Biochemist: How does a small protein grip a surface where greasy side chains lie among glutamates and lysines, beside a strand whose backbone offers hydrogen bonds? The target is a bacterial putative pre-16S rRNA nuclease.

Its sequence is: MSYKRYLGLDVGTKRIGSAISDPLAITAQPLKVISRLPENKAIEEIKKICNEYNVETIIAGLPKNMDGTLGFQAEDVMTFVEKITAKIGIEVKLEDERLTSKAAERYLIEQNKKPSKNRGLIDITSAILILQQYLDKRSK

The starting 65-residue minibinder is: DEDDRYRVIRRRDDDGDYTYRIIREDDDREYRPFRIVPDDDGNAVAFWREEDGEISIRRVPVEDQ

Here is the predicted structure of the unmutated complex.
């Protein structure tokens, strides 16, 4: 029986950041940036990643408004993960990303990196933080 | 155990509308989906909230009650 992994996704309108758990599901590791469009190719790339790493569960960030309500960005993410679930059949869980998205940008600024030159790194960092938040809760 | 199995029970209410319950096979715990998208092959993509507020999404078989 092979190890099963967790895939973290930061789903944006133009780019998707991705992260993968180690085989023991303790730490989140960077993976890559996937172009959001065309959407059918984005989903196929996610499917290839899931097959390659034997992914058990996809963890996607849920962008809430600052007041905690669900807006257009949350609906966009939910529609996208609906399609993933329908086409790939792997379970998806949604994690609140309000803290992880802010933390990813702050982390890069503290590393003296310009956000405009590191958009893909922000996306990957966000995916890592989303996945790590899930892994930490799961291990308790 | 990480390999939970779920099924969806679909019931037609007195008004002719469908109601859905999600049953976890391991312990018969029940959930109410807040979003459900049936397909033509007897399954649905169901969204529900766990006890800790986490949202789970799965493709699950639908059974008529």
């Amino acid at each position: 029986m092979s190890y099963k992994r967790y895939l973290g996704l930061d789903v944006g309108t133009k780019r998707i950041g991705s992260a993968i758990s180690d085989p023991l599901a303790i730490t989140a590791q960077p993976l890559k940036v996937i172009s959001r469009l065309p959407e059918n190719k984005a989903i196929e790339e996610i499917k290839k990643i899931c097959n390659e790493y034997n992914v058990e569960t996809i963890i996607a960030g849920l962008p809430k408004n600052m007041d905690g309500t669900l807006g257009f960005q949350a609906e966009d993410v939910m529609t996208f993960v609906e399609k993933i679930t329908a086409k790939i059949g792997i379970e998806v869980k949604l994690e609140d990303e309000r803290l992880t998205s802010k933390a990813a940008e702050r982390y890069l600024i503290e590393q003296n990196k310009k956000p405009s030159k590191n958009r893909g790194l922000i996306d990957i960092t966000s995916a890592i933080l989303i996945l790590q938040q899930y892994l930490d809760k799961r291990s308790k | 155990d990480e390999d939970d199995r779920y099924r969806v029970i679909r019931r037609r209410d007195d008004d002719g509308d469908y109601t859905y319950r999600i049953i976890r096979e391991d312990d018969d715990r029940e959930y109410r989906p807040f979003r459900i998208v049936p397909d033509d092959d007897g399954n649905a993509v169901a969204f529900w909230r766990e006890e800790d507020g986490e949202i789970s999404i799965r493709r699950v078989p639908v059974e008529d009650q």

Structural biologist: Every structure and binding effect here is inferred by computation, not observed. The binder's Ile55 and Ile57 pair backbone to backbone with the target's strand at Leu94 and Val92. On neighbouring binder strands, Val37, Val45 and Phe47 cover a target helix, where the binder's Arg35 forms salt bridges with Glu75 and Glu82.

Biochemist: What happens with F34W and E54K?

Structural biologist: Predicted binding is greatly reduced, and the variant cannot be placed reliably. The binder's Phe34 only grazes target Met78, but its Glu54 pairs with target Lys93. Reversing that charge could cause repulsion, though the tryptophan may contribute.

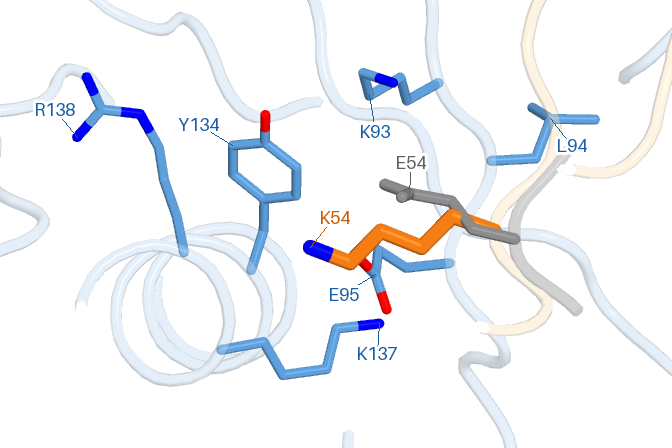
E54K overlaid on the earlier pose near target Lys93, Glu95 and Lys137, with the old side chain gray, the new orange and target residues blue. The close-ups each come from a single predicted structure, whose polar contacts are dashed; the description keeps to bonds found in a majority of the models.

Biochemist: And E50D with I57V?

Structural biologist: The modelled interaction gets much stronger, making this the parent sequence. The binder's Asp50 forms a salt bridge with target Lys93, which Glu50 hardly reaches. Val57, one carbon smaller, keeps the backbone pairing and adds target Val81, while the binder's Phe47 gains target Leu94. The nonpolar surfaces may fit better, but neither edit can take sole credit.

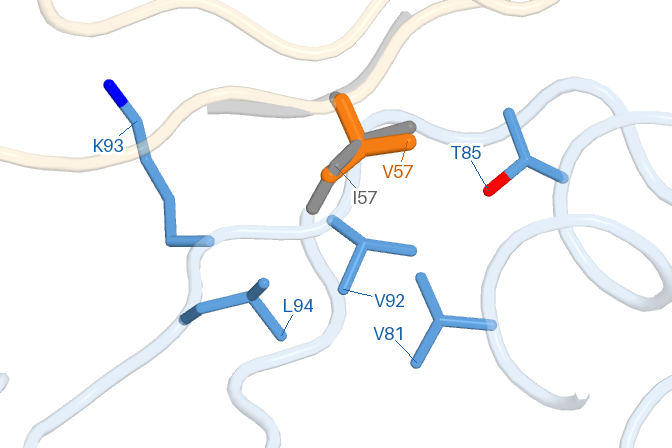
I57V among target Val81, Thr85, Val92 and Leu94.

Biochemist: What about E2S and D3R, in the binder's N-terminal loop?

Structural biologist: Predicted binding is improved, and both edits carry forward. Ser2 rests against target Glu56 and hydrogen-bonds to it, whereas Glu2 has no lasting partner. Arg3 loses Asp3's faint contact with target Lys4. A hydroxyl plausibly suits the target's carboxylate better than another acid does.

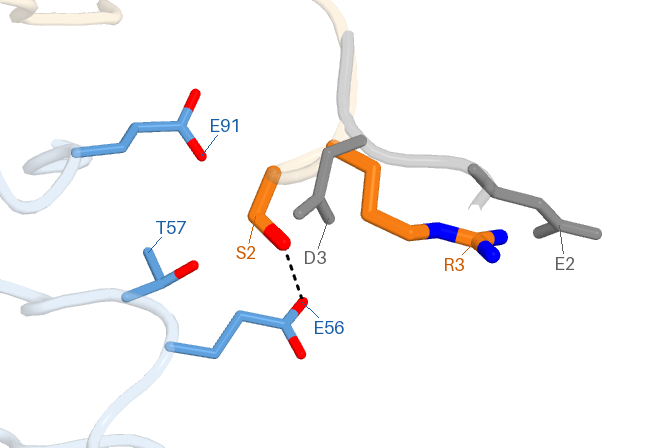
E2S and D3R near target Glu56, Thr57 and Glu91, with the old binder overlaid on the new pose.

Biochemist: How do I55Y and V57L fare?

Structural biologist: The modelled interaction gets far weaker, with no dependable bound arrangement. Both positions pair with the target's strand in the parent sequence, so bulkier side chains might push the backbones apart.

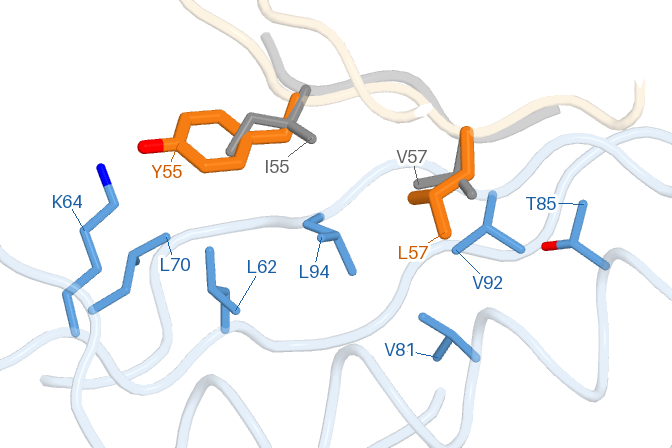
I55Y and V57L near target Leu62, Val81, Val92 and Leu94.

Biochemist: What do R35W and F47M do?

Structural biologist: They sharply reduce predicted binding and leave the binder's position uncertain. Tryptophan cannot replace arginine's salt bridges to the target helix, and methionine lacks the ring that covers target Met78, Val81, Glu82 and Leu94. Either loss could matter.

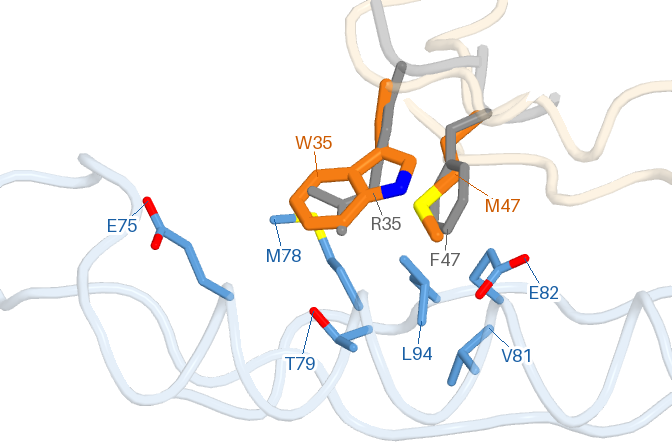
R35W and F47M beside target Glu75, Met78, Val81 and Glu82.

Biochemist: And F47H with R59K?

Structural biologist: Predicted binding is much reduced. The binder's His47 hydrogen-bonds to target Glu82 but gives up Val81 and Leu94. Lys59 retains arginine's contacts with target Ala86, so I suspect the smaller, more polar ring.

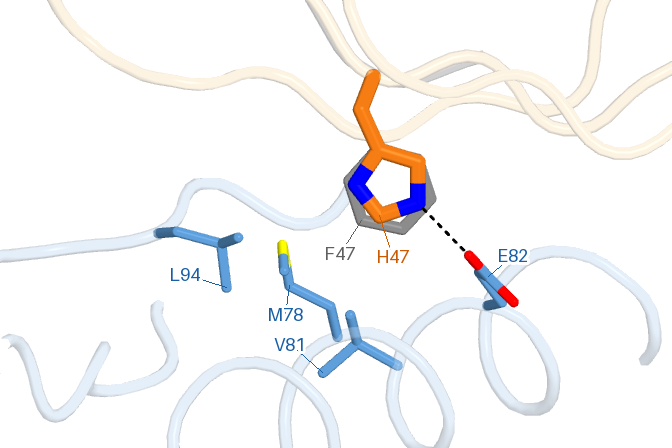
F47H with target Met78, Val81, Glu82 and Leu94.

Biochemist: What about R35Y and V57Y?

Structural biologist: This variant's modelled interaction is far weaker, and no trustworthy placement emerges. One tyrosine removes a positive charge facing target Glu75 and Glu82, while the other may overfill the space between the target's helix and strand.

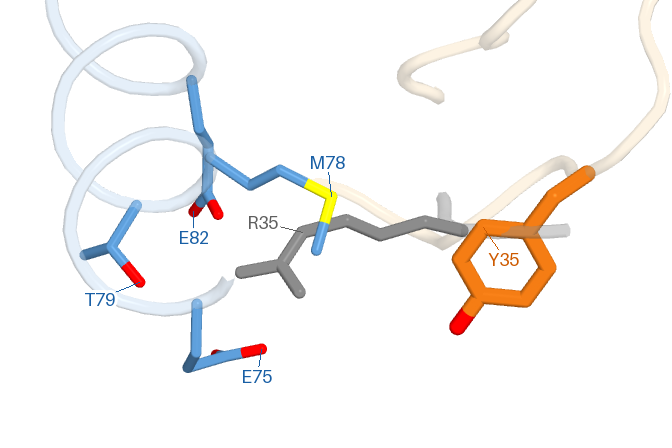
R35Y overlaid on the earlier pose near target Glu75, Met78, Thr79 and Glu82.

Biochemist: How about F47L and R58K?

Structural biologist: Predicted binding is greatly reduced. The binder's Leu47 misses target Val81 and Leu94, suggesting that being hydrophobic is not enough without the ring's reach. Its Lys58 still touches target Glu91 but lacks arginine's salt bridge, so both edits may cost something.

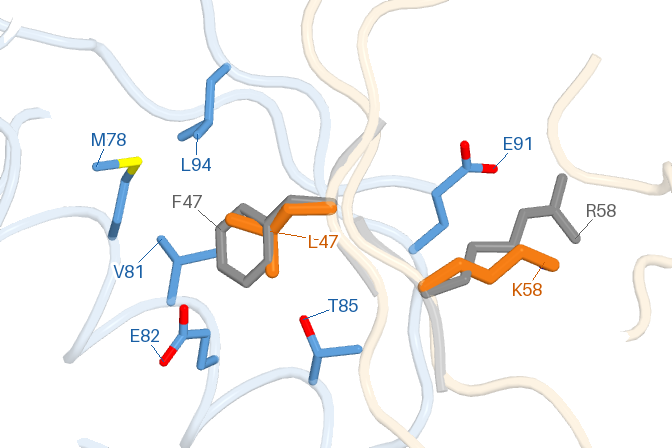
F47L and R58K near target Met78, Val81, Glu91 and Leu94.

Biochemist: What follows from S2E and V57I?

Structural biologist: A much weaker modelled interaction. Both restore starting residues, and Glu2 forfeits the hydrogen bond to target Glu56. Ile57 keeps valine's partners, yet the binder's Phe47 loses target Leu94. That mirrors the earlier gain with valine, hinting that the extra carbon hinders the neighbouring ring, though the edits are not separated.

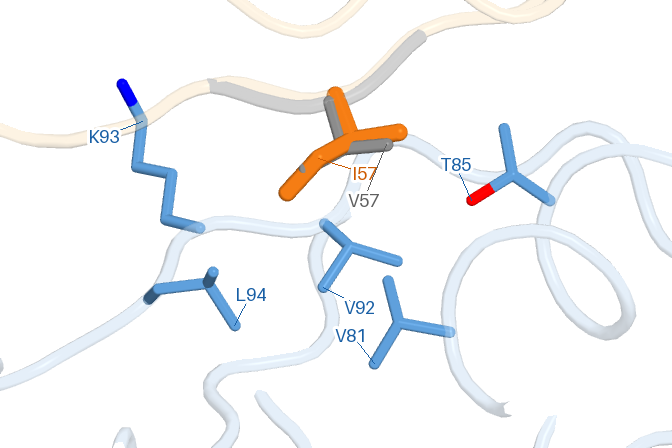
V57I among target Val81, Thr85, Val92 and Leu94.

Biochemist: And D1L with F47Y?

Structural biologist: Predicted binding is sharply reduced. The binder's Tyr47 hydrogen-bonds to target Glu82 and the Met78 backbone but loses Val81. Leu1 removes an acid near target Glu56, yet the binder's Ser2 also lets go of that residue. The new polar contacts apparently do not repay the losses.

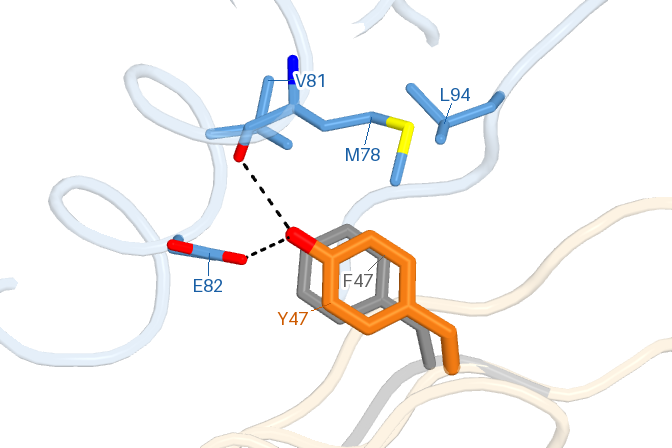
F47Y beside target Met78, Val81, Glu82 and Leu94.

Biochemist: What happens with S2E and I55T?

Structural biologist: The modelled interaction gets much weaker. The binder's Thr55 keeps both backbone pairing and packing with target Leu94, while Glu2 again abandons target Glu56. This points toward the lost serine, although threonine's smaller nonpolar surface could also count.

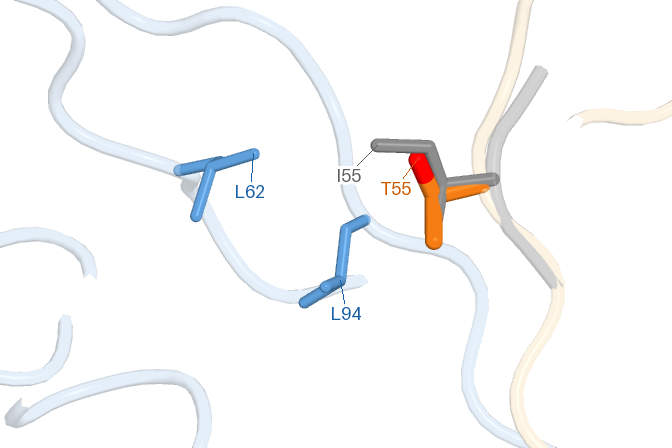
I55T near target Leu62 and Leu94.

Biochemist: And V57W with R58N?

Structural biologist: Predicted binding is greatly reduced, without a reliable docked structure. Tryptophan is probably too large for valine's niche, and neutral asparagine cannot form arginine's salt bridge with target Glu91.

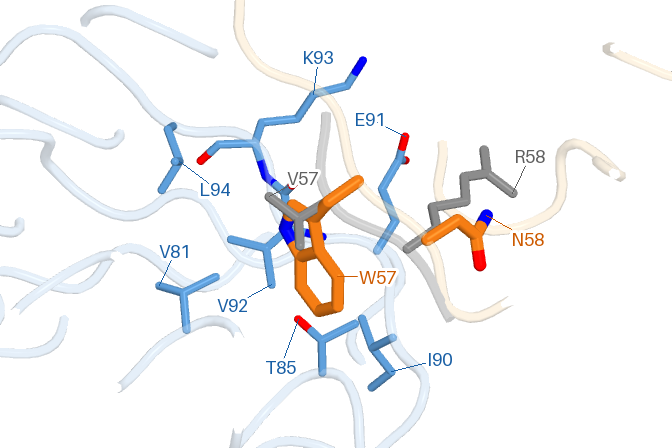
V57W and R58N overlaid on the earlier pose near target Val81, Thr85, Glu91 and Val92.

Biochemist: How do V37A and D39L fare?

Structural biologist: The modelled interaction gets stronger, and both join the parent sequence. On a binder strand facing the target helix, Ala37 keeps valine's contact with Glu82. Leu39 settles against target Ala86, whereas Asp39 has no persistent contact. Extending the nonpolar surface may explain the gain, though the alanine could contribute.

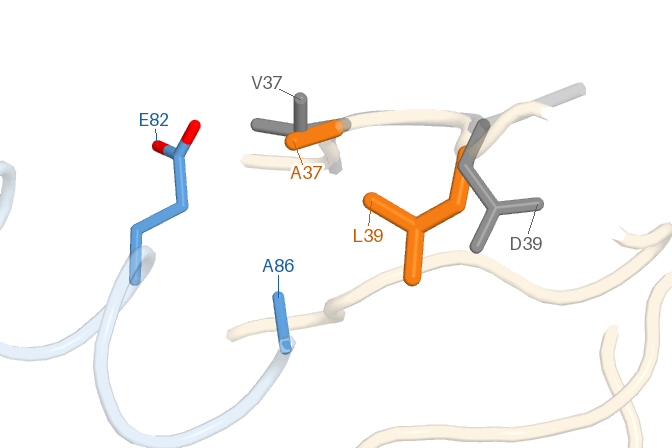
V37A and D39L beside target Glu82 and Ala86.

Biochemist: What about P33A and E63R?

Structural biologist: Predicted binding is reduced. Neither the loop position, 33, nor the strand position, 63, holds the target before or after. Target Lys93 switches from the binder's Glu54 to Asp50, but the contacts do not clearly explain the decline.

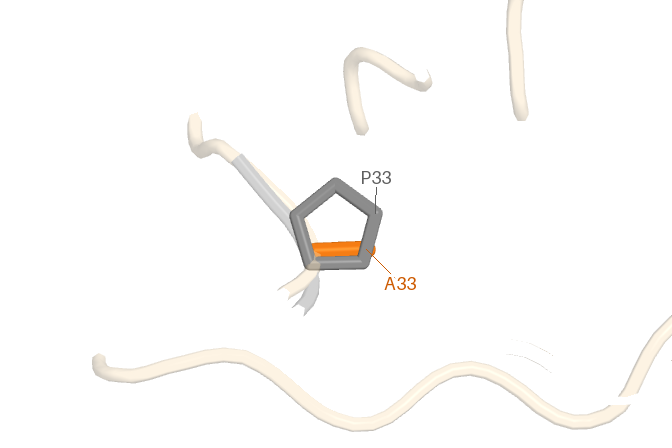
P33A, with no target residue close enough to draw.

Biochemist: And D17N with D26R?

Structural biologist: Predicted binding is essentially unchanged, so the parent sequence stays. These strand and loop positions make no lasting target contact either way. Target Lys93 makes the same switch, suggesting that the switch alone costs little.

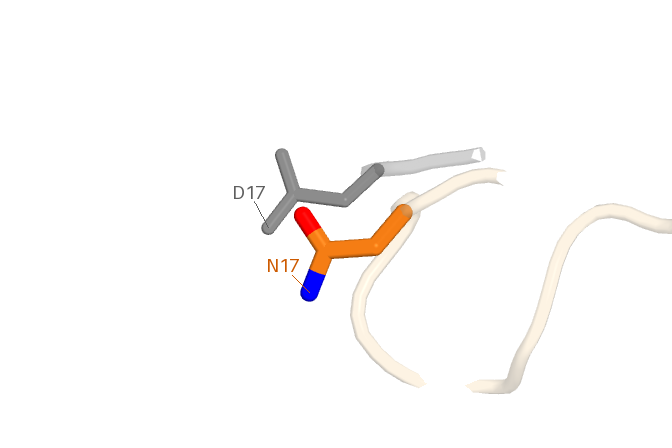
D17N, with no target residue within drawing range.

Biochemist: What do D28G and Y31W do?

Structural biologist: The modelled interaction stays about level, and neither is kept. Both strand positions remain unengaged. Target Lys93 switches again and the binder's Ser2 gains contact with target Glu91, without evident benefit.

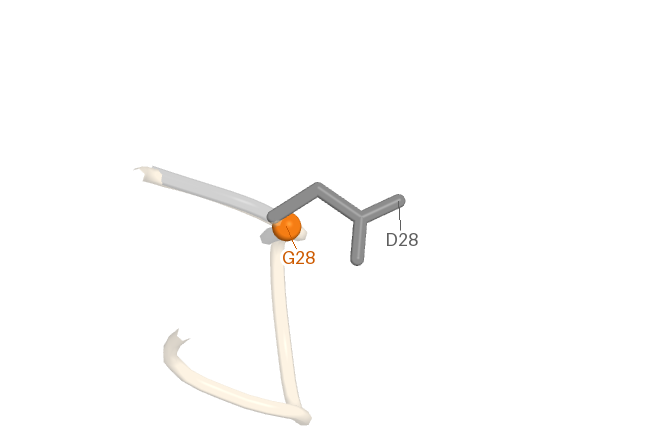
D28G, with no target residue near enough to show.

Biochemist: How about I36A and V62L?

Structural biologist: They leave predicted binding about the same and are not carried forward. Old and new side chains at these strand positions lack steady target contacts. The binder's Asp1 no longer sits near target Glu56, but easing that repulsion brings no apparent gain.

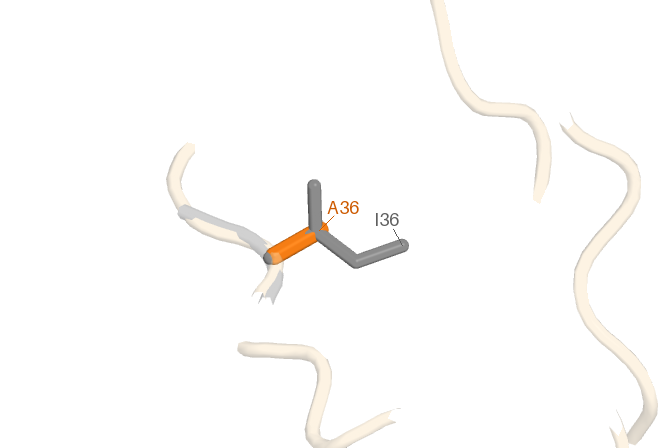
I36A, with no target residue close enough to appear.

Biochemist: Which design comes out best overall?

Structural biologist: The one carrying E2S, D3R, V37A, D39L, E50D and I57V. Its predicted binding is greatly improved over the start, and its interface is modelled with confidence.

Its sequence is: DSRDRYRVIRRRDDDGDYTYRIIREDDDREYRPFRIAPLDDGNAVAFWRDEDGEISVRRVPVEDQ

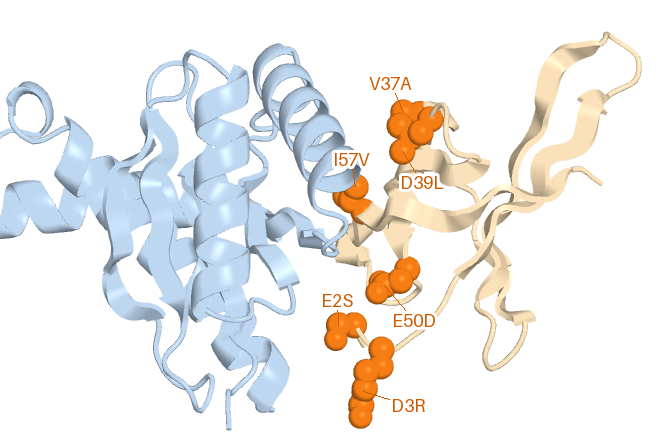
The final complex, with the target pale blue, the binder pale orange and side chains that differ from the start as orange spheres.

Biochemist: So what does this target want from a binder?

Structural biologist: The predictions favor a binder strand paired with target Val92 and Leu94, carrying isoleucine at 55 and compact valine at 57. Beside it, the binder's Phe47 spans the target's helix and strand, while its Ala37, Leu39 and Val45 cover the helix around Glu82 and Ala86.

Around that core they favor complementary polar groups: binder Arg35 for target Glu75 and Glu82, Arg58 for target Glu91, Ser2 for target Glu56, and an acid for target Lys93. In the final model that acid is Glu54 rather than Asp50, and it also reaches target Lys137.

They argue against bulk at binder position 57, smaller or more polar replacements for Phe47, glutamate at 2, and removing or reversing the paired charges. Because the edits come in pairs, each single-position preference remains an inference.